Reading a Helical Minibinder Against a Methyltransferase, Edit by Edit

The target is an S-adenosyl-L-methionine-dependent methyltransferase from Omphalotaceae, and the sequence shown may be one domain of it.

Target sequence: MFNAHQHHHHSPHDHGHDSNVEANRTHFDESAAKYEDDPVFIEFAEKVGIAIREVYPFDPNSTTALDFACGTGLTTRSYAPYVKSVLGVDISQKMLDKFMKQAEEKGFADKVTCVCTELKGAEGELDGLKFDIITCSMAYHHFHSIKDITTILCNYLKPNGMLLVIDIEAPEVEAGSENPIFEKMKDHDSVAHKHGFGVEEMKTVFEGAGLVSFDMKHVTHASLVGKFDFDAFLAKGVKPAN

Starting minibinder sequence: MLSNWENIFFTIVEAAMEILVEQLRDVIDSGDGDEELERELRRDLRELYRYAREFFADQLDPDDEREIERLLR

Computed backbone of the complex, before any changes:
């Protein structure tokens, strides 16, 4: 008996051979569950969800979505009531197990599938599926080349499809002289893009991938102990009809 | 392991705690006796550390935890 959330694409690649990839998968999997109860995190994610729903005209009878680097599904759950289907993609199977469990608990299991893979842009990935909307939240700062990943994601958009990227804003230089978090984060190895992202950088990347109608806006603000501020943005681009 | 959402939050929290530890050490080592600043820094560090212990416990370095706890004593 087949079920509605059967995985379509577990690649049998050399997971046991690449020790760095396997170590990262194991570490990610062990930590996946703890953050859903964090009220700062929940509020931040709620504001991101509102921004997504304001930008994209969802239709529950037709919209197909890809949530790239979906984790436990915070972003997916913000729009799941308003789509026909959503595919979550992540490199962590334990996160995708939680992703699917949350979809079941929230009543979205019939709309939701997942694939545990690292997208590389190869032909046949995701069974050749294309999507009306792709969301990617809080992941761009980890990618070595946001140009490359944006090009890959654009390949999975239908004509007229929309890419939405949410991540941390670059502080303004004059204001950033009083924002020591970003200076300290330069010492950390876990973030490839340690200064956040600016409008011109994101515009160049989106337009370089062939997206049009670029827009980028502030989504929300957070402050730790009233001293350490950071902001999130939403960047939008549309795949041309032709 | 942290999702991308959790990872950036932890990185920001970790950076904030490192800044507070450095500032608190400087105040203590200077010997200027600025008790109000020292109290403020300890309050802020205590708040962030408690948050980190609640939501990011598996990510915290035990050596860093011992130093923070010593400074908060």
């Amino acid at each position: 008996m087949f079920n509605a959330h059967q995985h379509h694409h577990h690649s049998p690649h050399d997971h046991g051979h690449d020790s760095n990839v396997e170590a990262n998968r194991t570490h990610f999997d062990e930590s996946a569950a703890k953050y859903e109860d964090d009220p700062v995190f929940i509020e931040f994610a709620e504001k991101v969800g509102i921004a997504i729903r304001e930008v994209y005209p969802f239709d529950p009878n037709s919209t197909t979505a890809l949530d790239f680097a979906c984790g436990t599904g915070l972003t997916t759950r913000s729009y799941a009531p308003y789509v026909k289907s959503v595919l979550g993609v992540d490199i962590s199977q334990k996160m995708l197990d939680k992703f699917m469990k949350q979809a079941e608990e929230k009543g979205f299991a019939d709309k939701v599938t997942c694939v545990c893979t690292e997208l590389k842009g190869a032909e046949g990935e995701l069974d050749g599926l294309k999507f009306d909307i792709i969301t990617c939240s809080m992941a761009y700062h980890h990618f070595h080349s946001i140009k490359d990943i944006t090009t890959i994601l654009c390949n999975y958009l239908k004509p007229n499809g929309m890419l939405l990227v949410i991540d941390i804003e670059a502080p303004e230089v004059e204001a950033g002289s009083e924002n020591p978090i970003f200076e300290k984060m330069k010492d950390h190895d876990s973030v490839a893009h340690k200064h956040g992202f600016g409008v011109e950088e994101m515009k160049t990347v989106f337009e370089g991938a062939g997206l049009v109608s670029f827009d980028m806006k502030h989504v929300t603000h957070a402050s730790l102990v009233g001293k350490f501020d950071f902001d999130a943005f939403l960047a939008k681009g549309v795949k041309p009809a032709n | 392991m942290l999702s991308n959402w959790e990872n950036i939050f932890f990185t920001i929290v970790e950076a904030a705690m490192e800044i507070l530890v450095e500032q608190l050490r400087d105040v203590i080592d200077s010997g200027d006796g600025d008790e109000e600043l020292e109290r403020e820094l300890r309050r802020d560090l205590r708040e962030l550390y408690r948050y980190a212990r609640e939501f990011f416990a598996d990510q915290l370095d035990p050596d860093d935890e011992r130093e923070i706890e010593r400074l908060l004593r």

Every structure and every outcome described here comes from computation, not from an experiment, so whether any of these designs really binds is unknown.

The first round takes the starting design as the incumbent, the best design so far, and makes the edit E18H in the binder's first helix. E18 lies against the target's K184, an acid beside a base. Against the incumbent, E18H likely ties on binding. The new H18 still rests on K184, while the neighboring binder residue E14 gives up its packing on the target's H188. A plausible reading is that the acid's charge counts for little here, since a largely neutral ring can hold the same spot. The incumbent stays as it was.

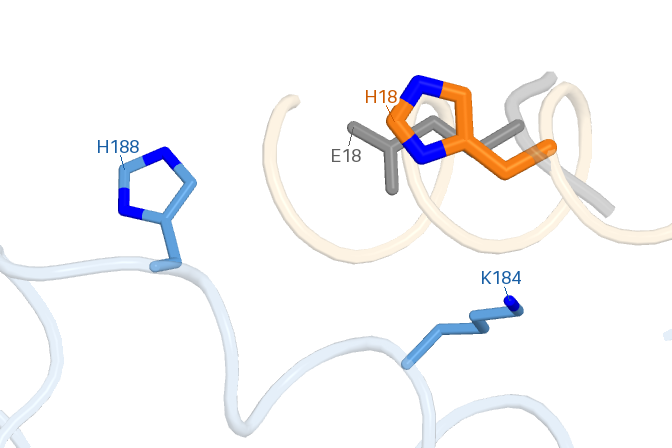
E18H in close-up, with the old side chain in gray, the new one in orange and the target's K184 and H188 in blue. Each close-up shows one of several predicted models, with close polar atoms joined by dashes; some don't hold up in repeat predictions, and the text doesn't count them.

The second round pairs W5E with I12R, both in helix 1. In the incumbent, W5 fills a largely greasy patch made by the target's F41, F44, A45, V48, S137 and M138, and I12 sits against I181, M185 and F230. With W5E/I12R in place, binding to the target is predicted to be far weaker than for the incumbent. E5 keeps some contact with F41 and M138, reaches L74 and hydrogen-bonds to S137. R12 still touches M185 and F230 and hydrogen-bonds to the backbone of K194. The binder also shifts, and S3 and N4 let go of their target neighbors. The likely reason is that charged groups are costly to bury among greasy side chains, though the pair cannot be split into separate shares. Neither edit is kept.

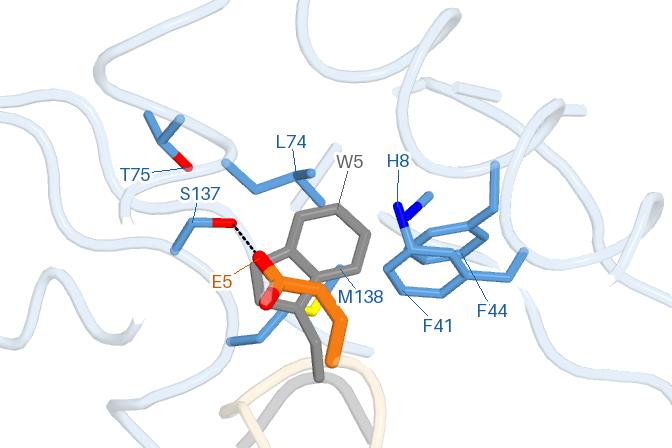
W5E in close-up, with the target's H8, F41, F44, L74, T75, S137 and M138.

The third round returns to the starting design and combines I8F with I12F, two larger aromatic side chains in helix 1. I8 touches the target's M138, H141 and I168, and I12 touches I181, M185 and F230. Now, when it comes to I8F/I12F, binding to the target is predicted to get better. F8 keeps its old neighbors and adds M185 and F230. F12 spreads further, onto F182, L224, F228 and D229 as well as its earlier partners. The binder settles into a slightly different pose, in which E14 loses its hydrogen bond to H188. The gain probably comes from the greater greasy surface the rings cover, although this round alone does not say which ring matters more. The double edit becomes the new incumbent.

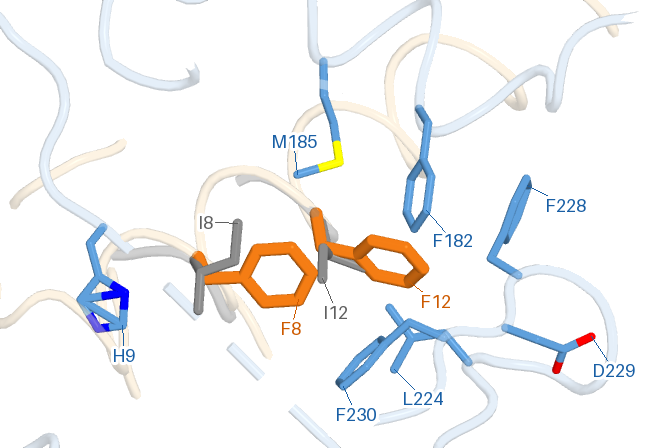
I8F and I12F in close-up, with the target's H9, F182, M185, L224, F228, D229 and F230.

Next comes A15R, again in helix 1. The small A15 sits against the target's I181 and K184. With A15R installed, the binder is expected to prove an inferior binder. R15 stays near K184 and meets M185, but it loses I181, and the pose moves. Arginine is long and positively charged, so bringing it up to a lysine likely costs something that alanine avoids. The incumbent keeps its alanine.

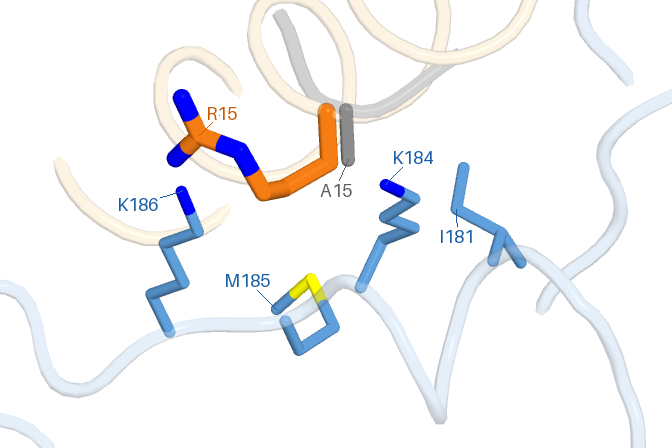
A15R in close-up, with the target's I181, K184, M185 and K186.

The neighboring position is edited next, with A16V. A16 touches the target's F228. The A16V variant should bind the target about as well as the incumbent, by prediction. V16 holds on to F228 and adds I181, yet the pose changes around it: A15 leaves I181, and both I19 and L20 come away from F228, while F9 gains L224 and E14 regains its hydrogen bond to H188. The added bulk seems to be paid for by greasy contacts given up nearby. A16 therefore remains in the incumbent.

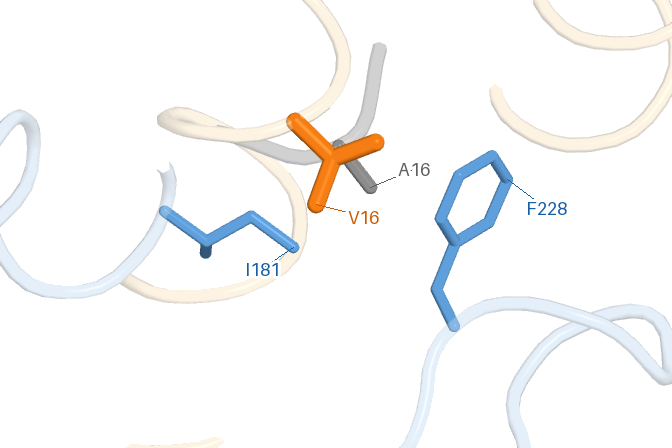
A16V in close-up, with the target's I181 and F228.

The following round takes one of the two aromatic edits back, as F8I. F8 rests on the target's M138, H141, I168, M185 and F230. With F8I, the binder may well bind the target just as before. I8 keeps only H141 and I168. The pose shifts, F12 picks up I168 but leaves L224, F228 and D229, and E18 forms a hydrogen bond to H188. Since the smaller side chain holds its own here, the earlier gain from I8F/I12F probably owes more to F12 than to F8. The incumbent keeps F8.

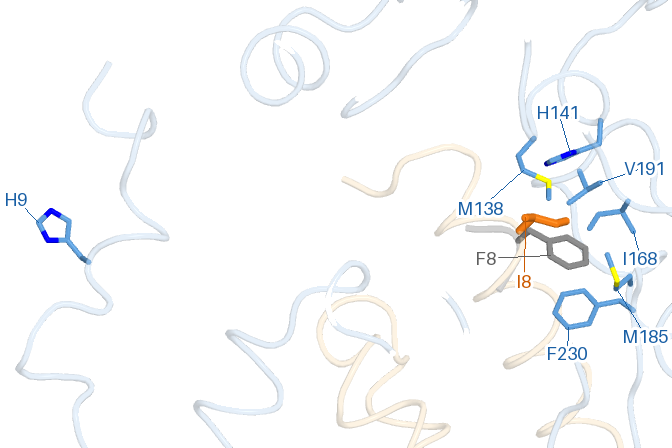
F8I in close-up, with the target's H9, M138, H141, I168, M185, V191 and F230.

L37R moves to helix 2, where L37 has no lasting contact with the target. Against the incumbent, L37R likely wins on binding. R37 forms a salt bridge with the target's E178, though it also comes close to K227, which carries the same charge. On helix 1, Q23 now hydrogen-bonds to N179 and to the backbone of E178, while A15 trades I181 for M185 and F12 lets go of F182. The simplest inference is that an idle greasy side chain gives way to one whose charge complements an acid on the target. L37R is carried forward.

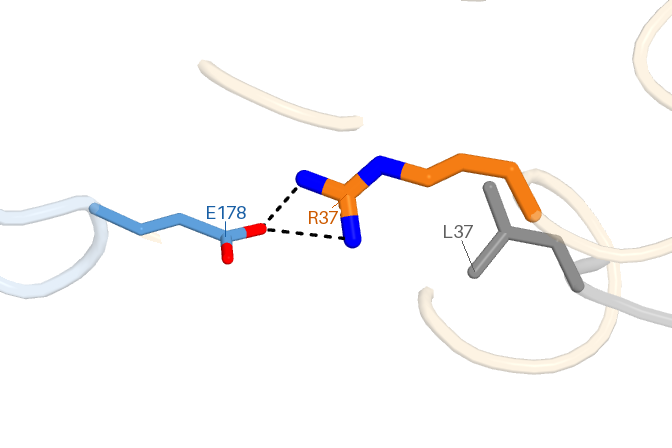
L37R in close-up, with the target's E178.

The next round changes two helix 1 residues together, F8L/I19L. F8 lies on the target's M138, I168, M185 and F230, and I19 on P180, I181, K184 and F228. With F8L/I19L in place, binding to the target is predicted to be weaker than for the incumbent. L8 touches M138, H141 and I168. L19 keeps P180 and F228 but loses I181 and K184. F12 also turns away from L224, F228 and D229 toward I168 and F182. Leucine is as greasy as isoleucine, so shape rather than polarity may be the issue at position 19, but the two edits are not separated. Both are dropped.

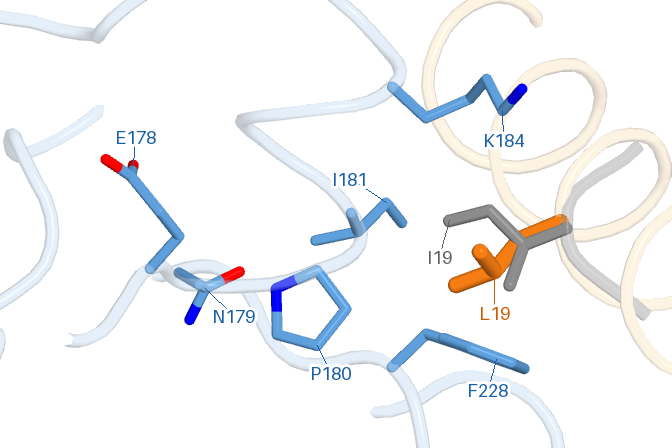
I19L in close-up, with the target's E178, N179, P180, I181, K184 and F228.

Position 19 is edited again in M1F/I19T. M1, in the loop ahead of helix 1, touches the target's K94 and M95, and I19 sits against P180, I181, K184 and F228 as before. Now, when it comes to M1F/I19T, binding to the target is predicted to get worse. F1 keeps K94 and loses M95. T19 keeps K184 and F228 but not P180 or I181, and with the pose shifted, L2 leaves Y35. Threonine is more polar than isoleucine, a likely drawback beside greasy neighbors, though M1F may share the blame. The incumbent is unchanged.

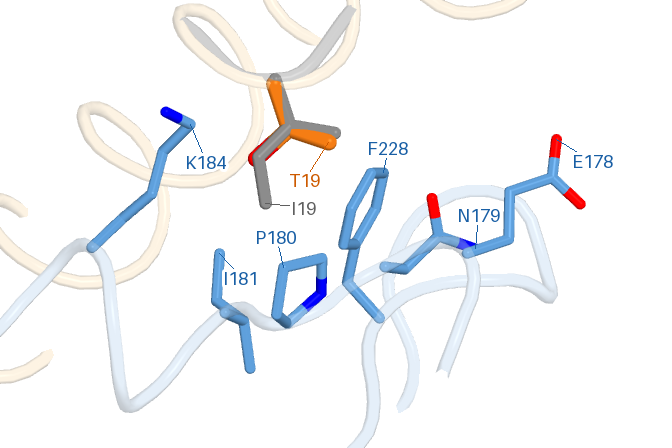
I19T in close-up, with the target's E178, N179, P180, I181, K184 and F228.

N4W/L41Q comes next, one edit at the start of helix 1 and one in helix 2. N4 touches the target's M138, A139 and H142 and hydrogen-bonds to H142, while L41 only grazes K227. With N4W/L41Q installed, the binder is expected to prove an inferior binder. W4 reaches A69, stays on A139 and H142, and hydrogen-bonds to D90, but loses M138 and the hydrogen bond to H142. Q41 does no more than L41 did. Elsewhere, V13 leaves L224 and D44 leaves V225. The large tryptophan may fit poorly where a small polar side chain sat, but its new contacts do not settle the matter. N4 and L41 stay.

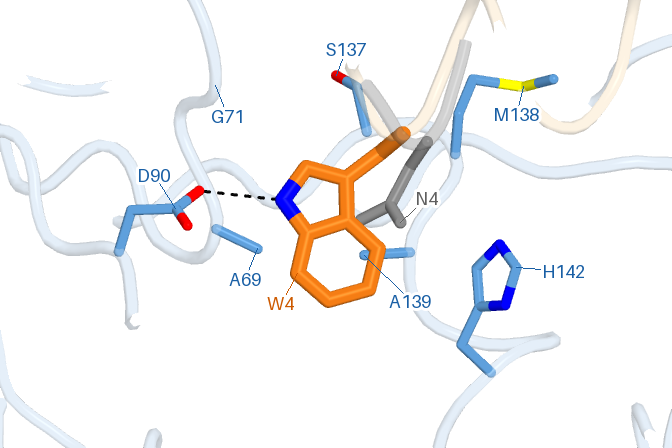
N4W in close-up, with the target's A69, G71, D90, S137, M138, A139 and H142.

The next pair is F12L/E40V. F12, in helix 1, covers the target's I181, M185, L224, F228, D229 and F230; E40, in helix 2, makes a salt bridge with K227. The F12L/E40V variant should bind the target far less tightly than the incumbent, according to the prediction. L12 keeps I181, M185, L224 and F230 but not F228 or D229. V40 only grazes K227, so the salt bridge is gone, and V13 drops L224. Lost aromatic surface and lost charge pairing both offer a plausible reason, and the round cannot weigh one against the other. F12 and E40 remain.

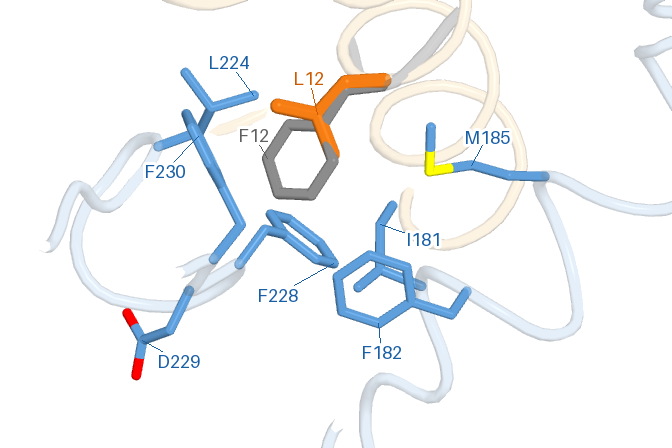
F12L in close-up, with the target's I181, F182, M185, L224, F228, D229 and F230.

F9M follows, in helix 1. F9 touches the target's V40, F41, F44 and F230. With F9M, the binder may well bind the target more avidly. M9 keeps V40 and F230 and gives up F41 and F44. In the shifted pose, S3 and W5 both reach Y35 and W5 adds V40, while L2 leaves Y35 and W5 leaves A45 and V48. Methionine is greasy but more flexible than phenylalanine, which may let the neighborhood settle differently; the contacts alone do not clearly account for the gain. F9M joins the incumbent.

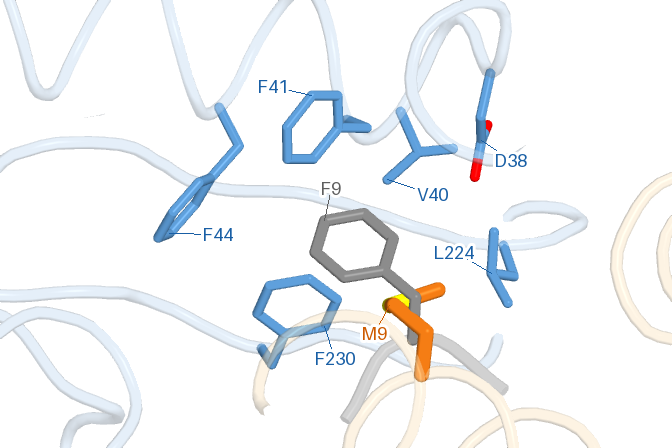
F9M in close-up, with the target's D38, V40, F41, F44, L224 and F230.

The next round combines F12Q in helix 1 with Y51F in helix 2. F12 lies over the target's I181, F182, M185, L224, F228, D229 and F230. Y51 hydrogen-bonds to D38 and also rests on D38 and V40. Against the incumbent, F12Q/Y51F likely loses on binding, and by a wide margin. Q12 merely grazes I181, M185, L224 and F230, and F51 has no lasting contact at all. The pose shifts too, with N4 leaving H142 and both S3 and W5 leaving Y35. A polar side chain in a greasy pocket is a likely cause, and the missing tyrosine hydroxyl another, but their shares stay unknown. The incumbent keeps both aromatics.

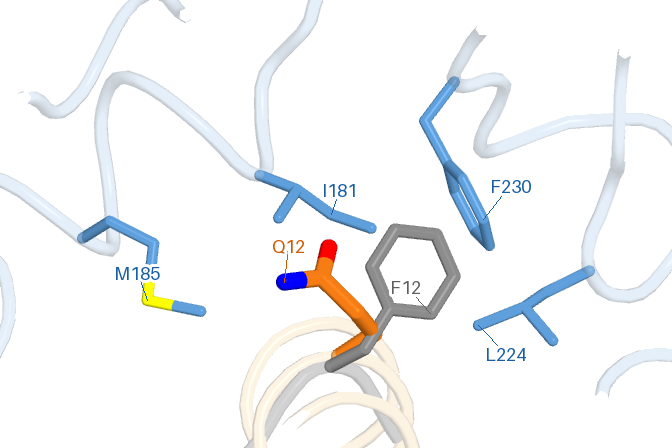
F12Q in close-up, with the old binder laid onto the new pose and the target's I181, M185, L224 and F230.

E22R reverses a charge in helix 1, where E22 makes a salt bridge with the target's K184. With E22R in place, binding to the target is predicted to be about the same as for the incumbent. R22 has no lasting contact with the target, and S3 loses its touch on Y35. The salt bridge therefore appears to contribute little overall, perhaps because charge pairs exposed to water are often weak. E22 stays, without a clear advantage.

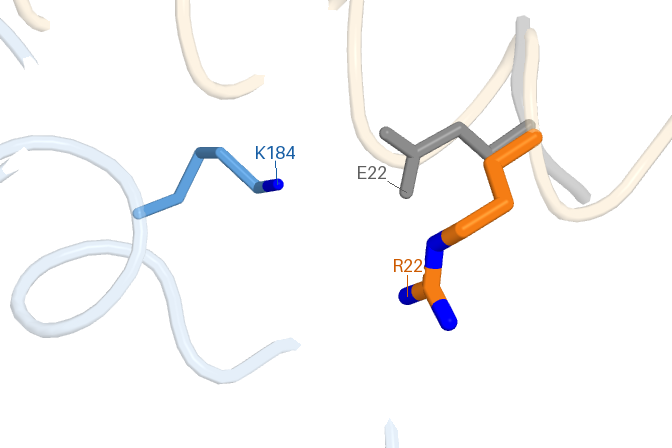
E22R in close-up, with the target's K184.

N7Q lengthens a polar side chain near the start of helix 1. N7 touches the target's H142 and hydrogen-bonds to the backbone of S190. Now, when it comes to N7Q, binding to the target is predicted to stay about where it was. Q7 only grazes H142 and S190, and the hydrogen bond is gone. Glutamine carries the same amide group on a longer chain, so the polar character is kept even though the contacts thin out. The incumbent keeps N7.

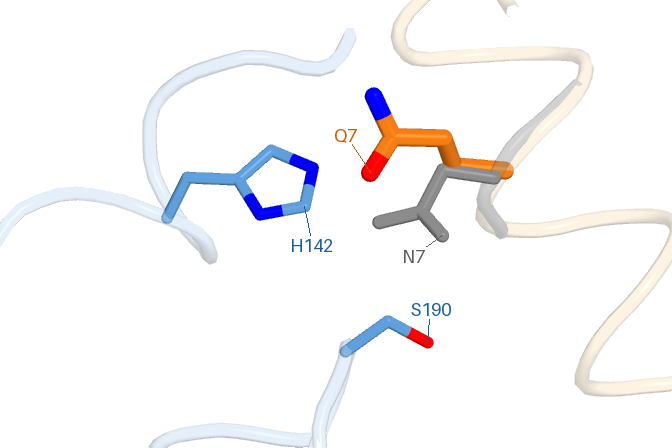
N7Q in close-up, with the target's H142 and S190.

F8I returns, this time together with T11N. F8 rests on the target's M138, I168, M185 and F230, and T11 touches M185 and H188 and hydrogen-bonds to S190. With F8I/T11N installed, the binder is expected to prove an inferior binder. I8 is left with H141, and N11 keeps the hydrogen bond to S190 but not its packing. The pose shifts, and W5 exchanges Y35 and V40 for V48, L74 and S137. F8I alone was level in an earlier background, so T11N may be the heavier burden, since asparagine lacks threonine's methyl group. That remains tentative, because the background has changed since. Neither edit is kept.

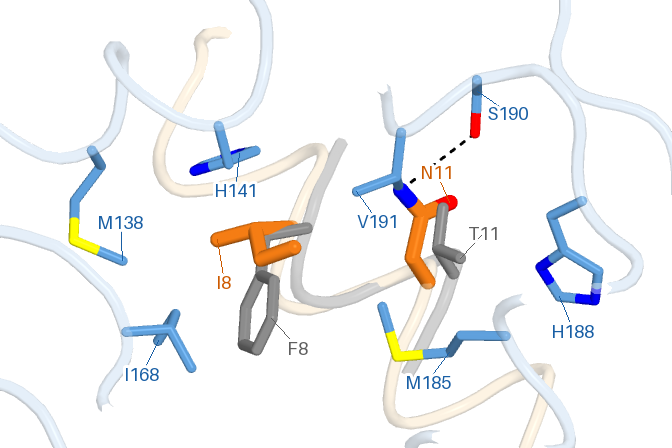
F8I and T11N in close-up, with the target's M138, H141, I168, M185, H188, S190 and V191.

E65Q falls in helix 3, where E65 has no lasting contact with the target. The E65Q variant should bind the target about as well as the incumbent, again by prediction. Q65 makes no lasting contact either; the pose shifts a little and S3 leaves Y35. Removing a charge that meets nothing on the target would be expected to matter little. E65 stays.

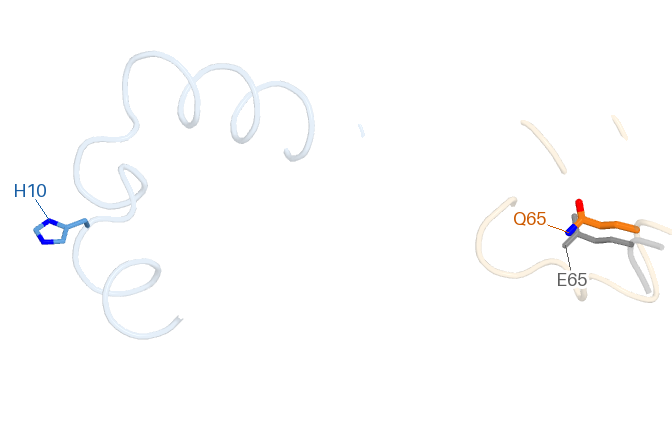
E65Q in close-up, with the target's H10.

E14Y replaces an acid in helix 1 with a large aromatic. E14 packs on the target's H188 and hydrogen-bonds to it. With E14Y, the binder may well bind the target about as well as before. Y14 stays on H188 and adds F2, and D64 of the binder now touches M1 and hydrogen-bonds to the backbone of F2. Against that, S3 and W5 both leave Y35. The aromatic ring probably makes up for the lost hydrogen bond without adding a net benefit. The incumbent is retained.

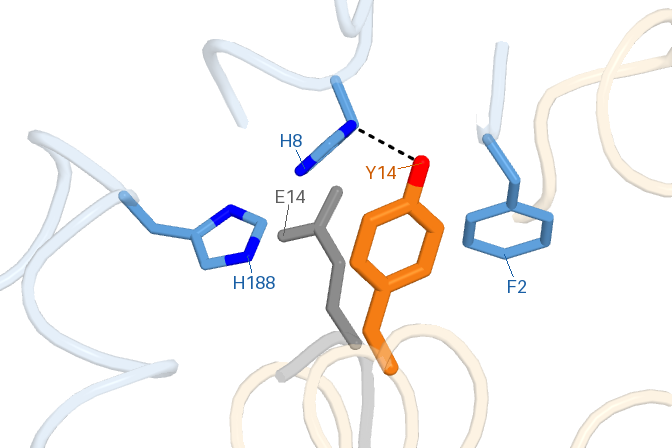
E14Y in close-up, with the target's F2, H8 and H188.

The overall best is thus the starting design with I8F, F9M, I12F and L37R, and it is predicted to bind far better than the start.

Best minibinder sequence: MLSNWENFMFTFVEAAMEILVEQLRDVIDSGDGDEERERELRRDLRELYRYAREFFADQLDPDDEREIERLLR

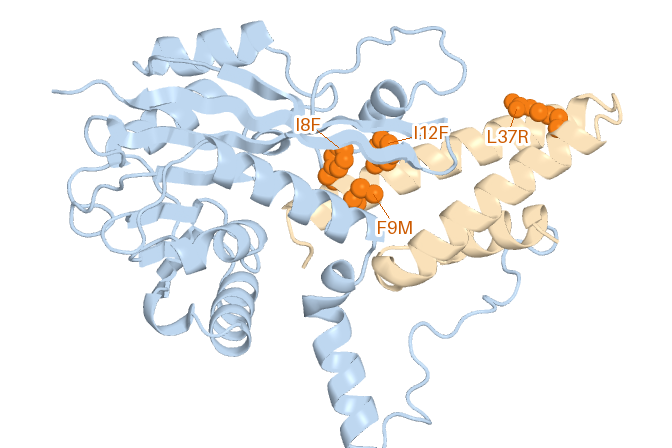
The whole complex, with the target in pale blue, the binder in pale orange and the side chains that differ from the start as orange spheres.

What this target wants, as far as the predictions go, is a helix with a greasy face. Position 12 of the binder is its center: phenylalanine lies among the target's I181, F182, M185, L224, F228 and F230, and every round that puts leucine, glutamine or arginine there is predicted to fall far behind, though always with a second edit alongside. Position 8 accepts phenylalanine or isoleucine about equally when changed alone. Position 9 favors methionine over phenylalanine, for reasons the contacts leave open. Position 5 holds a tryptophan against Y35, V40, F41, F44 and F230, and a glutamate there belongs to a pair that fares far worse. Position 19 seems to suit isoleucine, since leucine and threonine both appear in weaker pairs, and position 15 favors a small alanine over arginine.

Around that core, charge helps where it finds a partner. An arginine at position 37 facing the target's E178 is the clearest case. E40 facing K227 and Y51 facing D38 look worth keeping, but each was changed only alongside F12, so their own value is unproven. Not every polar contact pays: the links from E22 to K184 and from N7 to S190 can go with little predicted change, and positions 14 and 18 tolerate quite different side chains. The predictions therefore favor filling the greasy pocket with an aromatic at position 12, keeping charged or polar groups out of it, holding positive charge away from K184 at position 15, and spending new charges where an opposite one waits on the target.